# Substitutions in an antibody Fv against a Cyanophyceae HPt domain-containing protein

The target was an HPt domain-containing protein from Cyanophyceae: MSSNIPINLEYLNQISDGDEEFELELLNLFIEDAKQHLAVAEAAIKTQDFKTLEREAHHIKGSSGNVGAQTMQTVAYALEQQSLKQSLEEVPEKIESLKSYLQEIEVFVANR

The starting Fv, numbered sequentially along its heavy (H:) and light (L:) chains, was: VH: QVQLVQSGAELKKPGSSVKVSCKASGYNFAEKRMNWVKQAPGQGLEWIGRIFPKYVIIHYNQDFKDKATLTVDKSTNTAYMELSSLRSEDTAVYYCARSFRHSLGDWGQGTLVTVSS VL: DIQMTQSPSTLSASVGDRVTITCKASENRNDRLSWYQQKPGKAPKLLIYGASNLHTGVPSRFSGSGSGTDFTLTISSLQPDDFATYYCGQKYNHPITFGQGTKVEVK

Co-folded model of the target and the binder:
């Protein structure tokens, strides 16, 4: 069965010049960065800090795009838009989705 | 057309330092890794290290980690390699080379660094 | 460190000859092997990447083969432009290492 991870592997291959070791390095850097920003975003929910939530969502959106994580980029964009509206509607679910996608990427990297 | 144009030859005294430049054109400089390679007179090729300009990710050959320092200036599309505490063994032609897959695809013309007392 | 043993060190050949150069790695490299050509006073030029893929602009008389530890560069019919020094290089893990070179010279 083929893995269906939330990464555009063709895009990642293009930016890495087909160097698989470098691809994994980029993904590991993204994973570490995304974990930190997700934690800040999650804490911002508890205090209804929409400005922080927007900033963290914007960052995750950008870094997701940099490695071809298109599904995460889409969810982060939606999270950014909810933050701009000062609405928590589906925000916890979006954060859990991002965590789940990130875990899938971690498993993919571990099995390479 | 990808071009890598290196700075001119250098004549240096032992104990000094030198900074070799590699100006890139014809591609997105920030998005491709740049390598540096040493070729001493009559010798083969020895990889010094590599830098990814976008995130400033640097890898050194262990033999050069205390000799070479790699930097970039993204505003001028230029990679730099500085060699410190020069000795006669550092006399060589130094190349910059852009990564291509698991290989070194495009090469600069080389910079001769001569270290003599 | 991965040692790349290139042979022969020097090869005398005539125009039209089939030329074979070998490169042996101290450990498995899969297909992470490249071949470079260098002429006196000039930078190396990539010929073959991924053991067998011809780089853009390289004449079809050049070919590469092998995987794992044993790799071969072949020139099917040597031309005057092919007298040069050839290097294999590997990038499977750091550091990148090269063979010592094979000089192909006029017989």
């Amino acid at each position: 069965m083929s893995s269906n991870i939330p990464i555009n592997l063709e895009y990642l291959n293009q930016i890495s010049d087909g160097d698989e070791e470098f691809e994994l390095e980029l993904l590991n850097l993204f994973i570490e960065d995304a974990k930190q920003h997700l934690a800040v975003a999650e804490a911002a929910i508890k205090t209804q800090d929409f400005k922080t939530l927007e900033r963290e969502a914007h960052h995750i959106k950008g870094s997701s795009g940099n490695v071809g994580a298109q599904t995460m980029q889409t969810v982060a964009y939606a999270l950014e838009q909810q933050s701009l509206k000062q609405s928590l509607e589906e925000v916890p679910e979006k954060i859990e989705s991002l965590k789940s996608y990130l875990q899938e990427i971690e498993v993919f990297v571990a099995n390479r | 057309q990808v071009q890598l144009v290196q700075s001119g030859a250098e004549l240096k005294k032992p104990g000094s330092s030198v900074k070799v430049s590699c100006k890139a054109s014809g591609y997105n400089f920030a998005e491709k890794r740049m390598n540096w390679v040493k070729q001493a007179p009559g010798q083969g090729l020895e990889w010094i290290g590599r830098i990814f300009p976008k995130y400033v990710i640097i890898h050194y050959n262990q033999d050069f980690k205390d000799k070479a320092t790699l930097t970039v200036d993204k505003s001028t599309n230029t990679a730099y390699m500085e060699l410190s505490s020069l000795r006669s063994e550092d006399t060589a032609v130094y190349y910059c080379a852009r990564s291509f897959r698991h290989s070194l695809g495009d090469w600069g013309q080389g910079t001769l660094v001569t270290v003599s007392s | 460190d991965i040692q790349m043993t290139q042979s022969p060190s020097t090869l005398s050949a005539s125009v039209g000859d089939r030329v074979t150069i070998t490169c042996k790695a101290s450990e498995n490299r899969n297909d992470r092997l490249s071949w470079y050509q260098q002429k006196p006073g000039k930078a190396p030029k990539l010929l073959i990447y991924g053991a067998s893929n011809l780089h853009t602009g390289v004449p079809s008389r050049f070919s590469g083969s092998g995987s794992g530890t044993d790799f071969t560069l072949t020139i099917s019919s040597l031309q005057p432009d092919d007298f040069a020094t050839y290097y294999c290089g590997q990038k499977y893990n750091h550091p990148i290492t090269f063979g010592q070179g094979t000089k192909v010279e006029v017989k």

All structures and binding outcomes described here came from computation, and none was measured.

## H:Lys32His

Following H:Lys32His, the target was predicted to be bound about as well as by the parent, the best design so far. In CDR-H1, the lysine had formed a salt bridge with Asp17 in a target loop (target residues carry no prefix). Histidine hydrogen-bonded to and packed against the same aspartate, while H:Glu31 gained contact with Ile15. These contacts may have offset the lost charge pair. The starting design remained the parent.

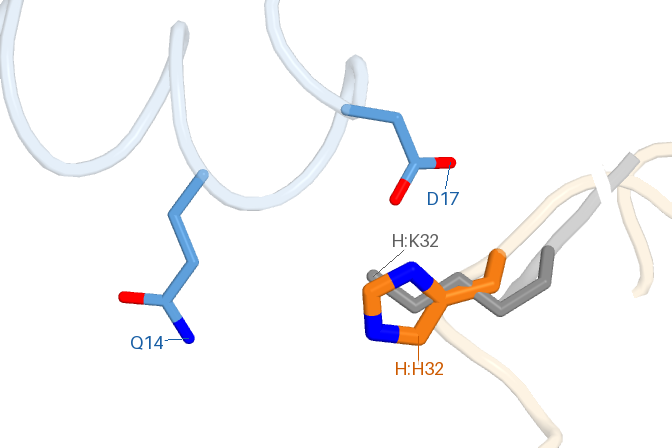
H:Lys32His, with the old side chain in gray, the new one in orange, and target residues Gln14 and Asp17 in blue. Only one of the repeated predictions is pictured each time, with dashes for its possible hydrogen bonds; the description keeps to bonds found in a majority of the models.

## H:Arg33Lys

The variant H:Arg33Lys showed a loss in predicted affinity. This CDR-H1 arginine had lain against Asp19 and Phe22 and formed a salt bridge with Asp19. With lysine, the complex could not be modelled reliably. Positive charge alone therefore seemed insufficient, perhaps because arginine's flat guanidinium group offers more hydrogen bonds and a broader packing surface. Arginine was retained.

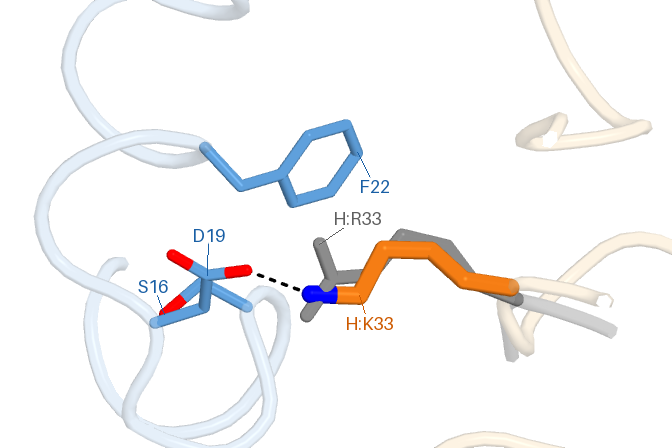
H:Arg33Lys beside target residues Ser16, Asp19 and Phe22.

## H:Arg33Gly + L:Arg32Lys

The binder bearing H:Arg33Gly + L:Arg32Lys was predicted to engage the target far less tightly than the parent. No dependable placement emerged. Glycine removed the side chain that had met Asp19 and Phe22, while lysine replaced the CDR-L1 arginine paired with Glu20. The previous variant made H:Arg33 a likely source of the loss, but the light-chain contribution was not separated. Both substitutions were dropped.

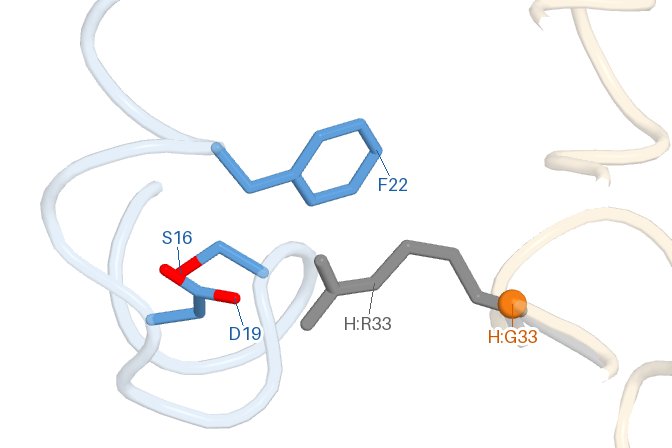
H:Arg33Gly, overlaid on the parent's pose, with target residues Ser16, Asp19 and Phe22.

## H:Tyr55Phe + H:Arg101Leu

With H:Tyr55Phe + H:Arg101Leu, the binder was expected to bind about as tightly as the parent. In CDR-H2, tyrosine had touched Leu26 and hydrogen-bonded to Asn66; phenylalanine, lacking the hydroxyl, packed against both. In CDR-H3, arginine's packing and backbone hydrogen bond with Asp17 gave way to a leucine contact with Gly18. H:His59 also gained packing against Glu25. The two hydrogen bonds appeared replaceable, although opposing effects could have cancelled. Neither substitution was kept.

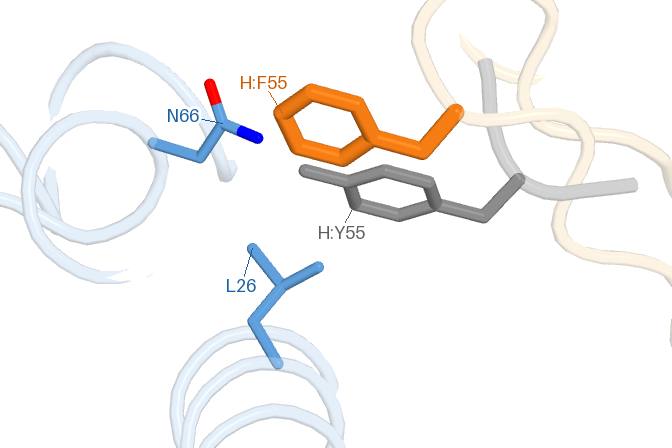
H:Tyr55Phe with target residues Leu26 and Asn66.

## H:Lys54Leu

For H:Lys54Leu, the predicted consequence for complex formation was a gain. The CDR-H2 lysine had rested against Asn66 on a target helix. Leucine made no consistent target contact in this model, but neighbouring H:Tyr55 gained a hydrogen bond to the Asn66 backbone. The benefit may have come from a small loop adjustment, or from removing a charge that had no acidic partner on the target. This variant became the parent.

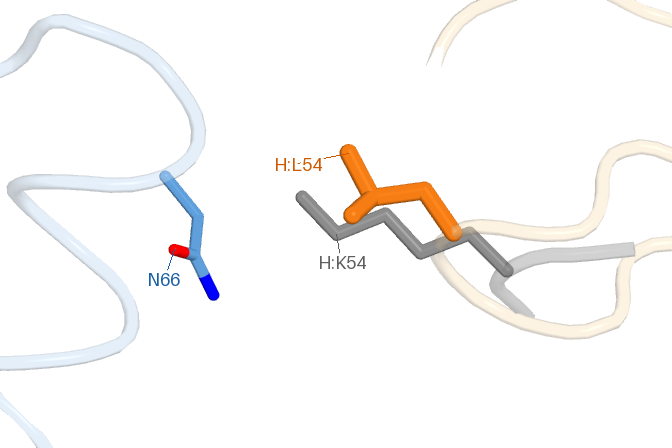
H:Lys54Leu near target residue Asn66.

## H:Ile57Tyr

Following H:Ile57Tyr, predicted binding stayed about level with the parent's. The CDR-H2 isoleucine had contacted Leu29, and the larger tyrosine reached Phe22 as well. However, the hydrogen bonds from H:Tyr55 to the Asn66 backbone and from H:His59 to Glu25 disappeared, plausibly cancelling the added hydrophobic contact. Isoleucine stayed.

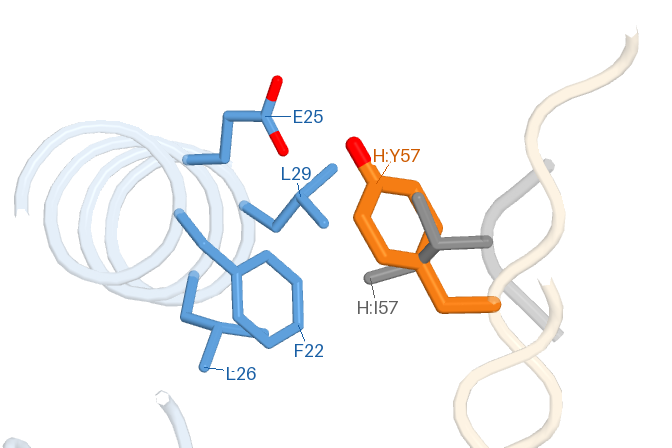
H:Ile57Tyr among target residues Phe22, Glu25, Leu26 and Leu29.

## H:Glu31Lys + H:Arg33Phe

The variant H:Glu31Lys + H:Arg33Phe showed a large loss in predicted affinity. In the parent's CDR-H1, H:Glu31 had packed against Ile15, and H:Arg33 had engaged Asp19 and Phe22. The variant gave no trustworthy bound structure. Phenylalanine could not supply the Asp19 salt bridge, a reasonable suspect, although the charge reversal at H:31 may also have contributed. The pair was discarded.

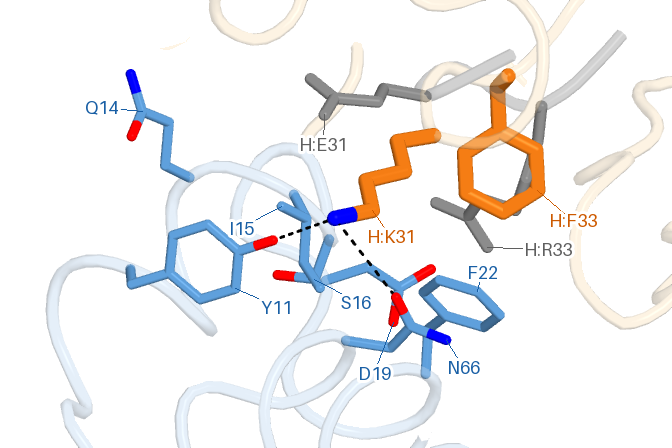
H:Glu31Lys + H:Arg33Phe with target residues Tyr11, Gln14, Ile15, Ser16, Asp19, Phe22 and Asn66.

## H:Tyr55Arg + L:His94Phe

The binder bearing H:Tyr55Arg + L:His94Phe was predicted to engage the target more tightly than the parent. Arginine gave up tyrosine's contacts with Leu26 and Asn66 and lay against Leu29 instead. In CDR-L3, neither residue at L:94 touched the target consistently. Elsewhere, H:Glu31 gained packing against Tyr11 and H:Arg33 gained a hydrogen bond to the Ser16 backbone, while H:His102 lost one to Glu20. This suggested a subtle reseating of the Fv, for which neither substitution could be credited alone. Both were carried forward.

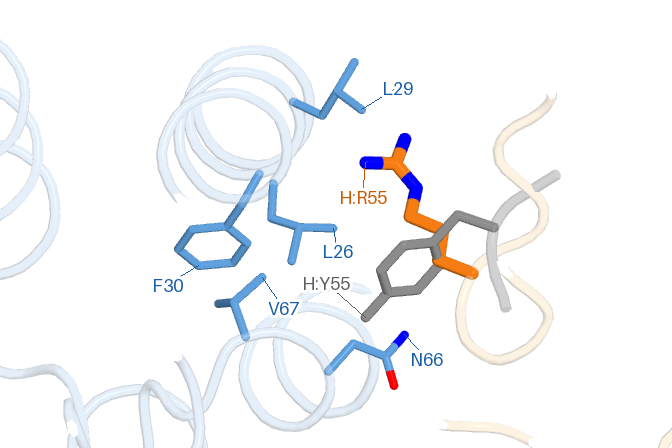
H:Tyr55Arg with target residues Leu26, Leu29, Phe30, Asn66 and Val67.

## H:His102Leu + L:Asn30Gly

With H:His102Leu + L:Asn30Gly, the binder was expected to bind far less tightly. Its position on the target became uncertain. The CDR-H3 histidine had packed against Asp19 and hydrogen-bonded to Asp19 and Glu21, bonds that a leucine side chain cannot make. L:Asn30 had no stable target contact, but glycine could have loosened CDR-L1. A hydrophobic group beside these carboxylates seemed the likelier cause, though it was not tested alone. The parent stood.

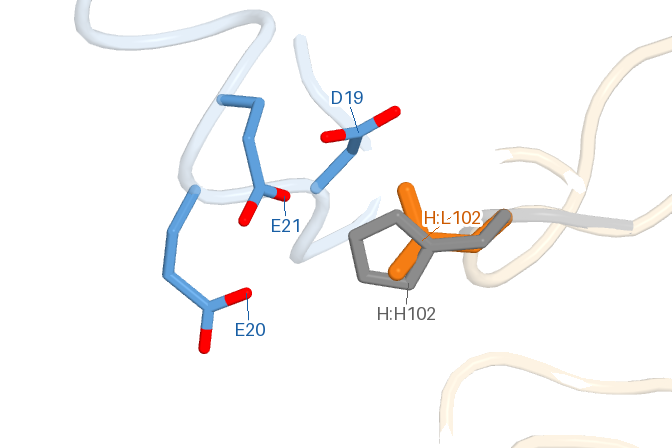
H:His102Leu, superimposed on the parent's pose, with target residues Asp19, Glu20 and Glu21.

## H:Phe52Tyr + H:Leu54Phe

For H:Phe52Tyr + H:Leu54Phe, the computed effect on binding was a large loss. Both CDR-H2 positions kept their partners: Phe22 and Leu26 for H:52, and Asn66 for H:54, which leucine also touched in this parent. Yet H:Glu31 lost its contacts with Tyr11 and Gln14, and H:Arg55 left Leu29. A hydroxyl against the hydrophobic patch, extra bulk at H:54, or both may have shifted the Fv. Neither substitution was adopted.

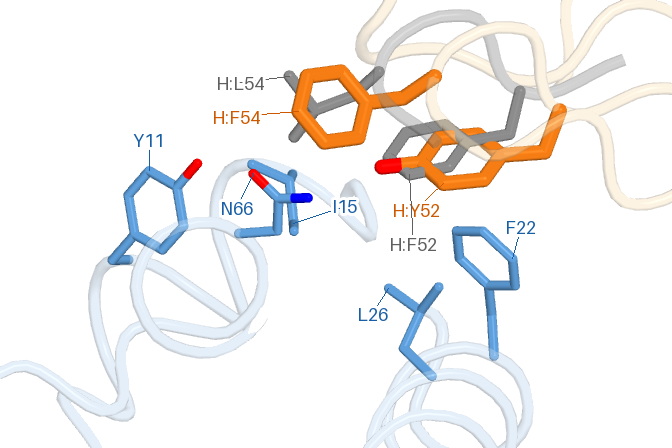
H:Phe52Tyr + H:Leu54Phe with target residues Tyr11, Ile15, Phe22, Leu26 and Asn66.

## L:His55Phe

Following L:His55Phe, the target was predicted to be held about as well as before. This CDR-L2 position made no persistent target contact with either side chain, which probably explained its indifference to a less polar ring. Histidine was kept.

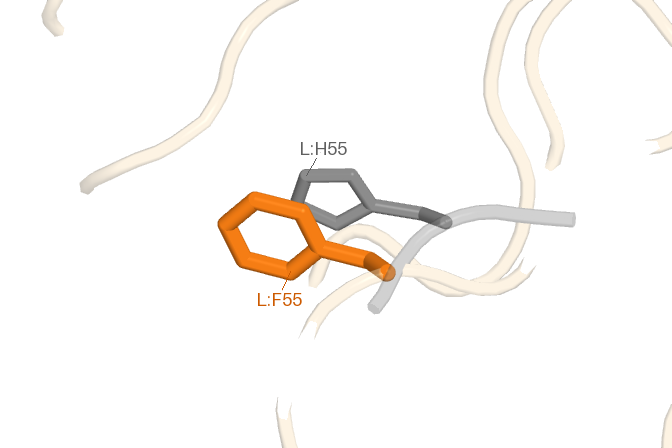
L:His55Phe, with no target residue close enough to be drawn.

## H:Ser99Asn

The variant H:Ser99Asn roughly matched the parent in predicted affinity. At this CDR-H3 position, serine only grazed Asp17, and the longer asparagine did the same, apparently adding nothing useful. The parent was unchanged.

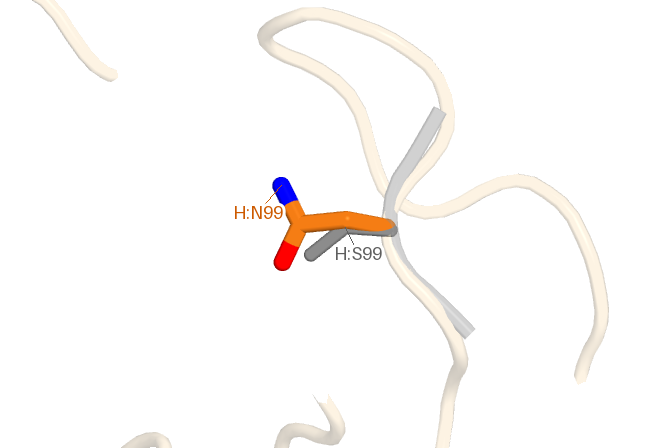
H:Ser99Asn, with no target residue within drawing range.

## H:Ile57Ala

The binder bearing H:Ile57Ala was predicted to engage the target far less tightly than the parent. Isoleucine had packed against Leu29, whereas the alanine variant found no convincing binding position. Since tyrosine had been tolerated, the position seemed to need enough nonpolar bulk to reach the target helix, more than a methyl group could provide. Alanine was rejected.

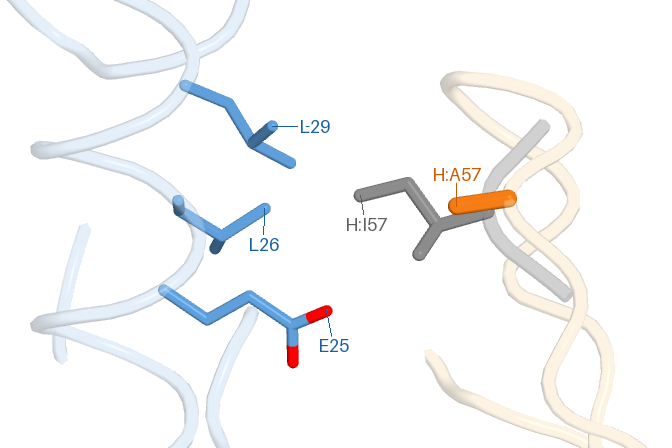
H:Ile57Ala, laid onto the parent's pose, with target residues Glu25, Leu26 and Leu29.

## H:Arg55Ile

With H:Arg55Ile, the binder was expected to bind more tightly. Arginine had contacted Leu29 without forming a salt bridge to the target, and isoleucine packed against Asn66 instead. A compact, uncharged side chain may have cost less to desolvate and immobilize here. The Asn66 contact alone did not explain the gain, since tyrosine and phenylalanine had also made it. This variant became the parent.

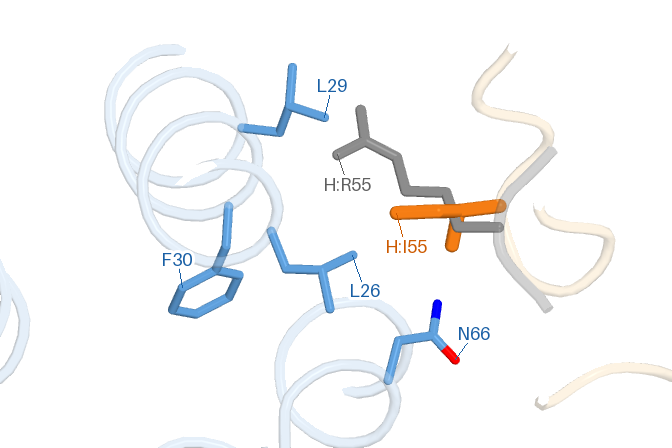
H:Arg55Ile with target residues Leu26, Leu29, Phe30 and Asn66.

## H:Ile57Val

For H:Ile57Val, the predicted consequence for binding was little difference. Isoleucine touched both Phe22 and Leu29 in this parent, while valine, one carbon smaller, kept only Leu29. Alongside the tyrosine and alanine results, this suggested that reaching Leu29 mattered more than reaching Phe22. Isoleucine was retained.

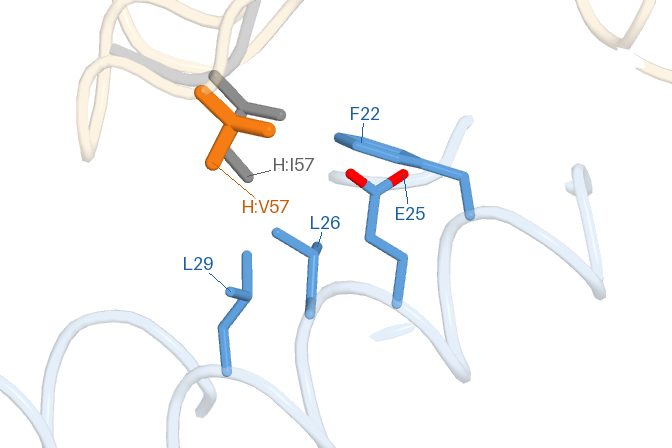
H:Ile57Val with target residues Phe22, Glu25, Leu26 and Leu29.

## H:Lys54Leu + H:Tyr55Ile + L:His94Phe together

The best design carried these three substitutions and was predicted to bind far better than the starting Fv, with a confidently modelled interface.

Its sequence was: VH: QVQLVQSGAELKKPGSSVKVSCKASGYNFAEKRMNWVKQAPGQGLEWIGRIFPLIVIIHYNQDFKDKATLTVDKSTNTAYMELSSLRSEDTAVYYCARSFRHSLGDWGQGTLVTVSS VL: DIQMTQSPSTLSASVGDRVTITCKASENRNDRLSWYQQKPGKAPKLLIYGASNLHTGVPSRFSGSGSGTDFTLTISSLQPDDFATYYCGQKYNFPITFGQGTKVEVK

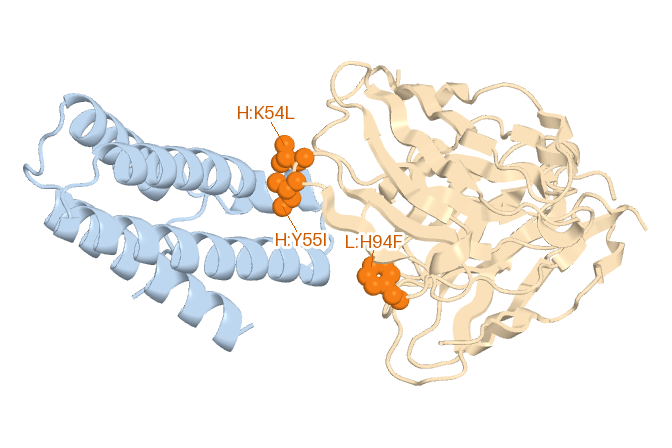
The whole final complex, with the target in pale blue, the binder in pale orange, and the side chains that differ from the start as orange spheres.

Against the acidic stretch from Asp17 to Glu21, the predictions favored basic and hydrogen-bonding side chains. Asp19 formed salt bridges with H:Arg33, H:Arg50 and L:Lys91, with H:His102 packed alongside. H:Lys32 and the H:Arg101 backbone held Asp17, and L:Arg32 paired with Glu20 and Glu21. Arginine at H:33 was the clearest requirement, as even lysine fell short.

On the target's helices, the predictions favored well-sized hydrophobic residues in CDR-H2: phenylalanine at H:52 against Ile15, Phe22 and Leu26, at least valine's bulk at H:57 against Leu29, and leucine at H:54 and isoleucine at H:55 beside Asn66. Hydrogen bonds from H:Glu31 to Tyr11 and Gln14, and from H:His59 to Glu25, flanked this patch. The separate value of L:Phe94 remained unknown.

The predictions argued against replacing H:Arg33 or trimming H:57 to alanine, and preferred aliphatic to basic residues at H:54 and H:55. On evidence from paired substitutions only, they also cautioned against leucine at H:102 with glycine at L:30, and against a hydroxyl at H:52 combined with an aromatic ring at H:54.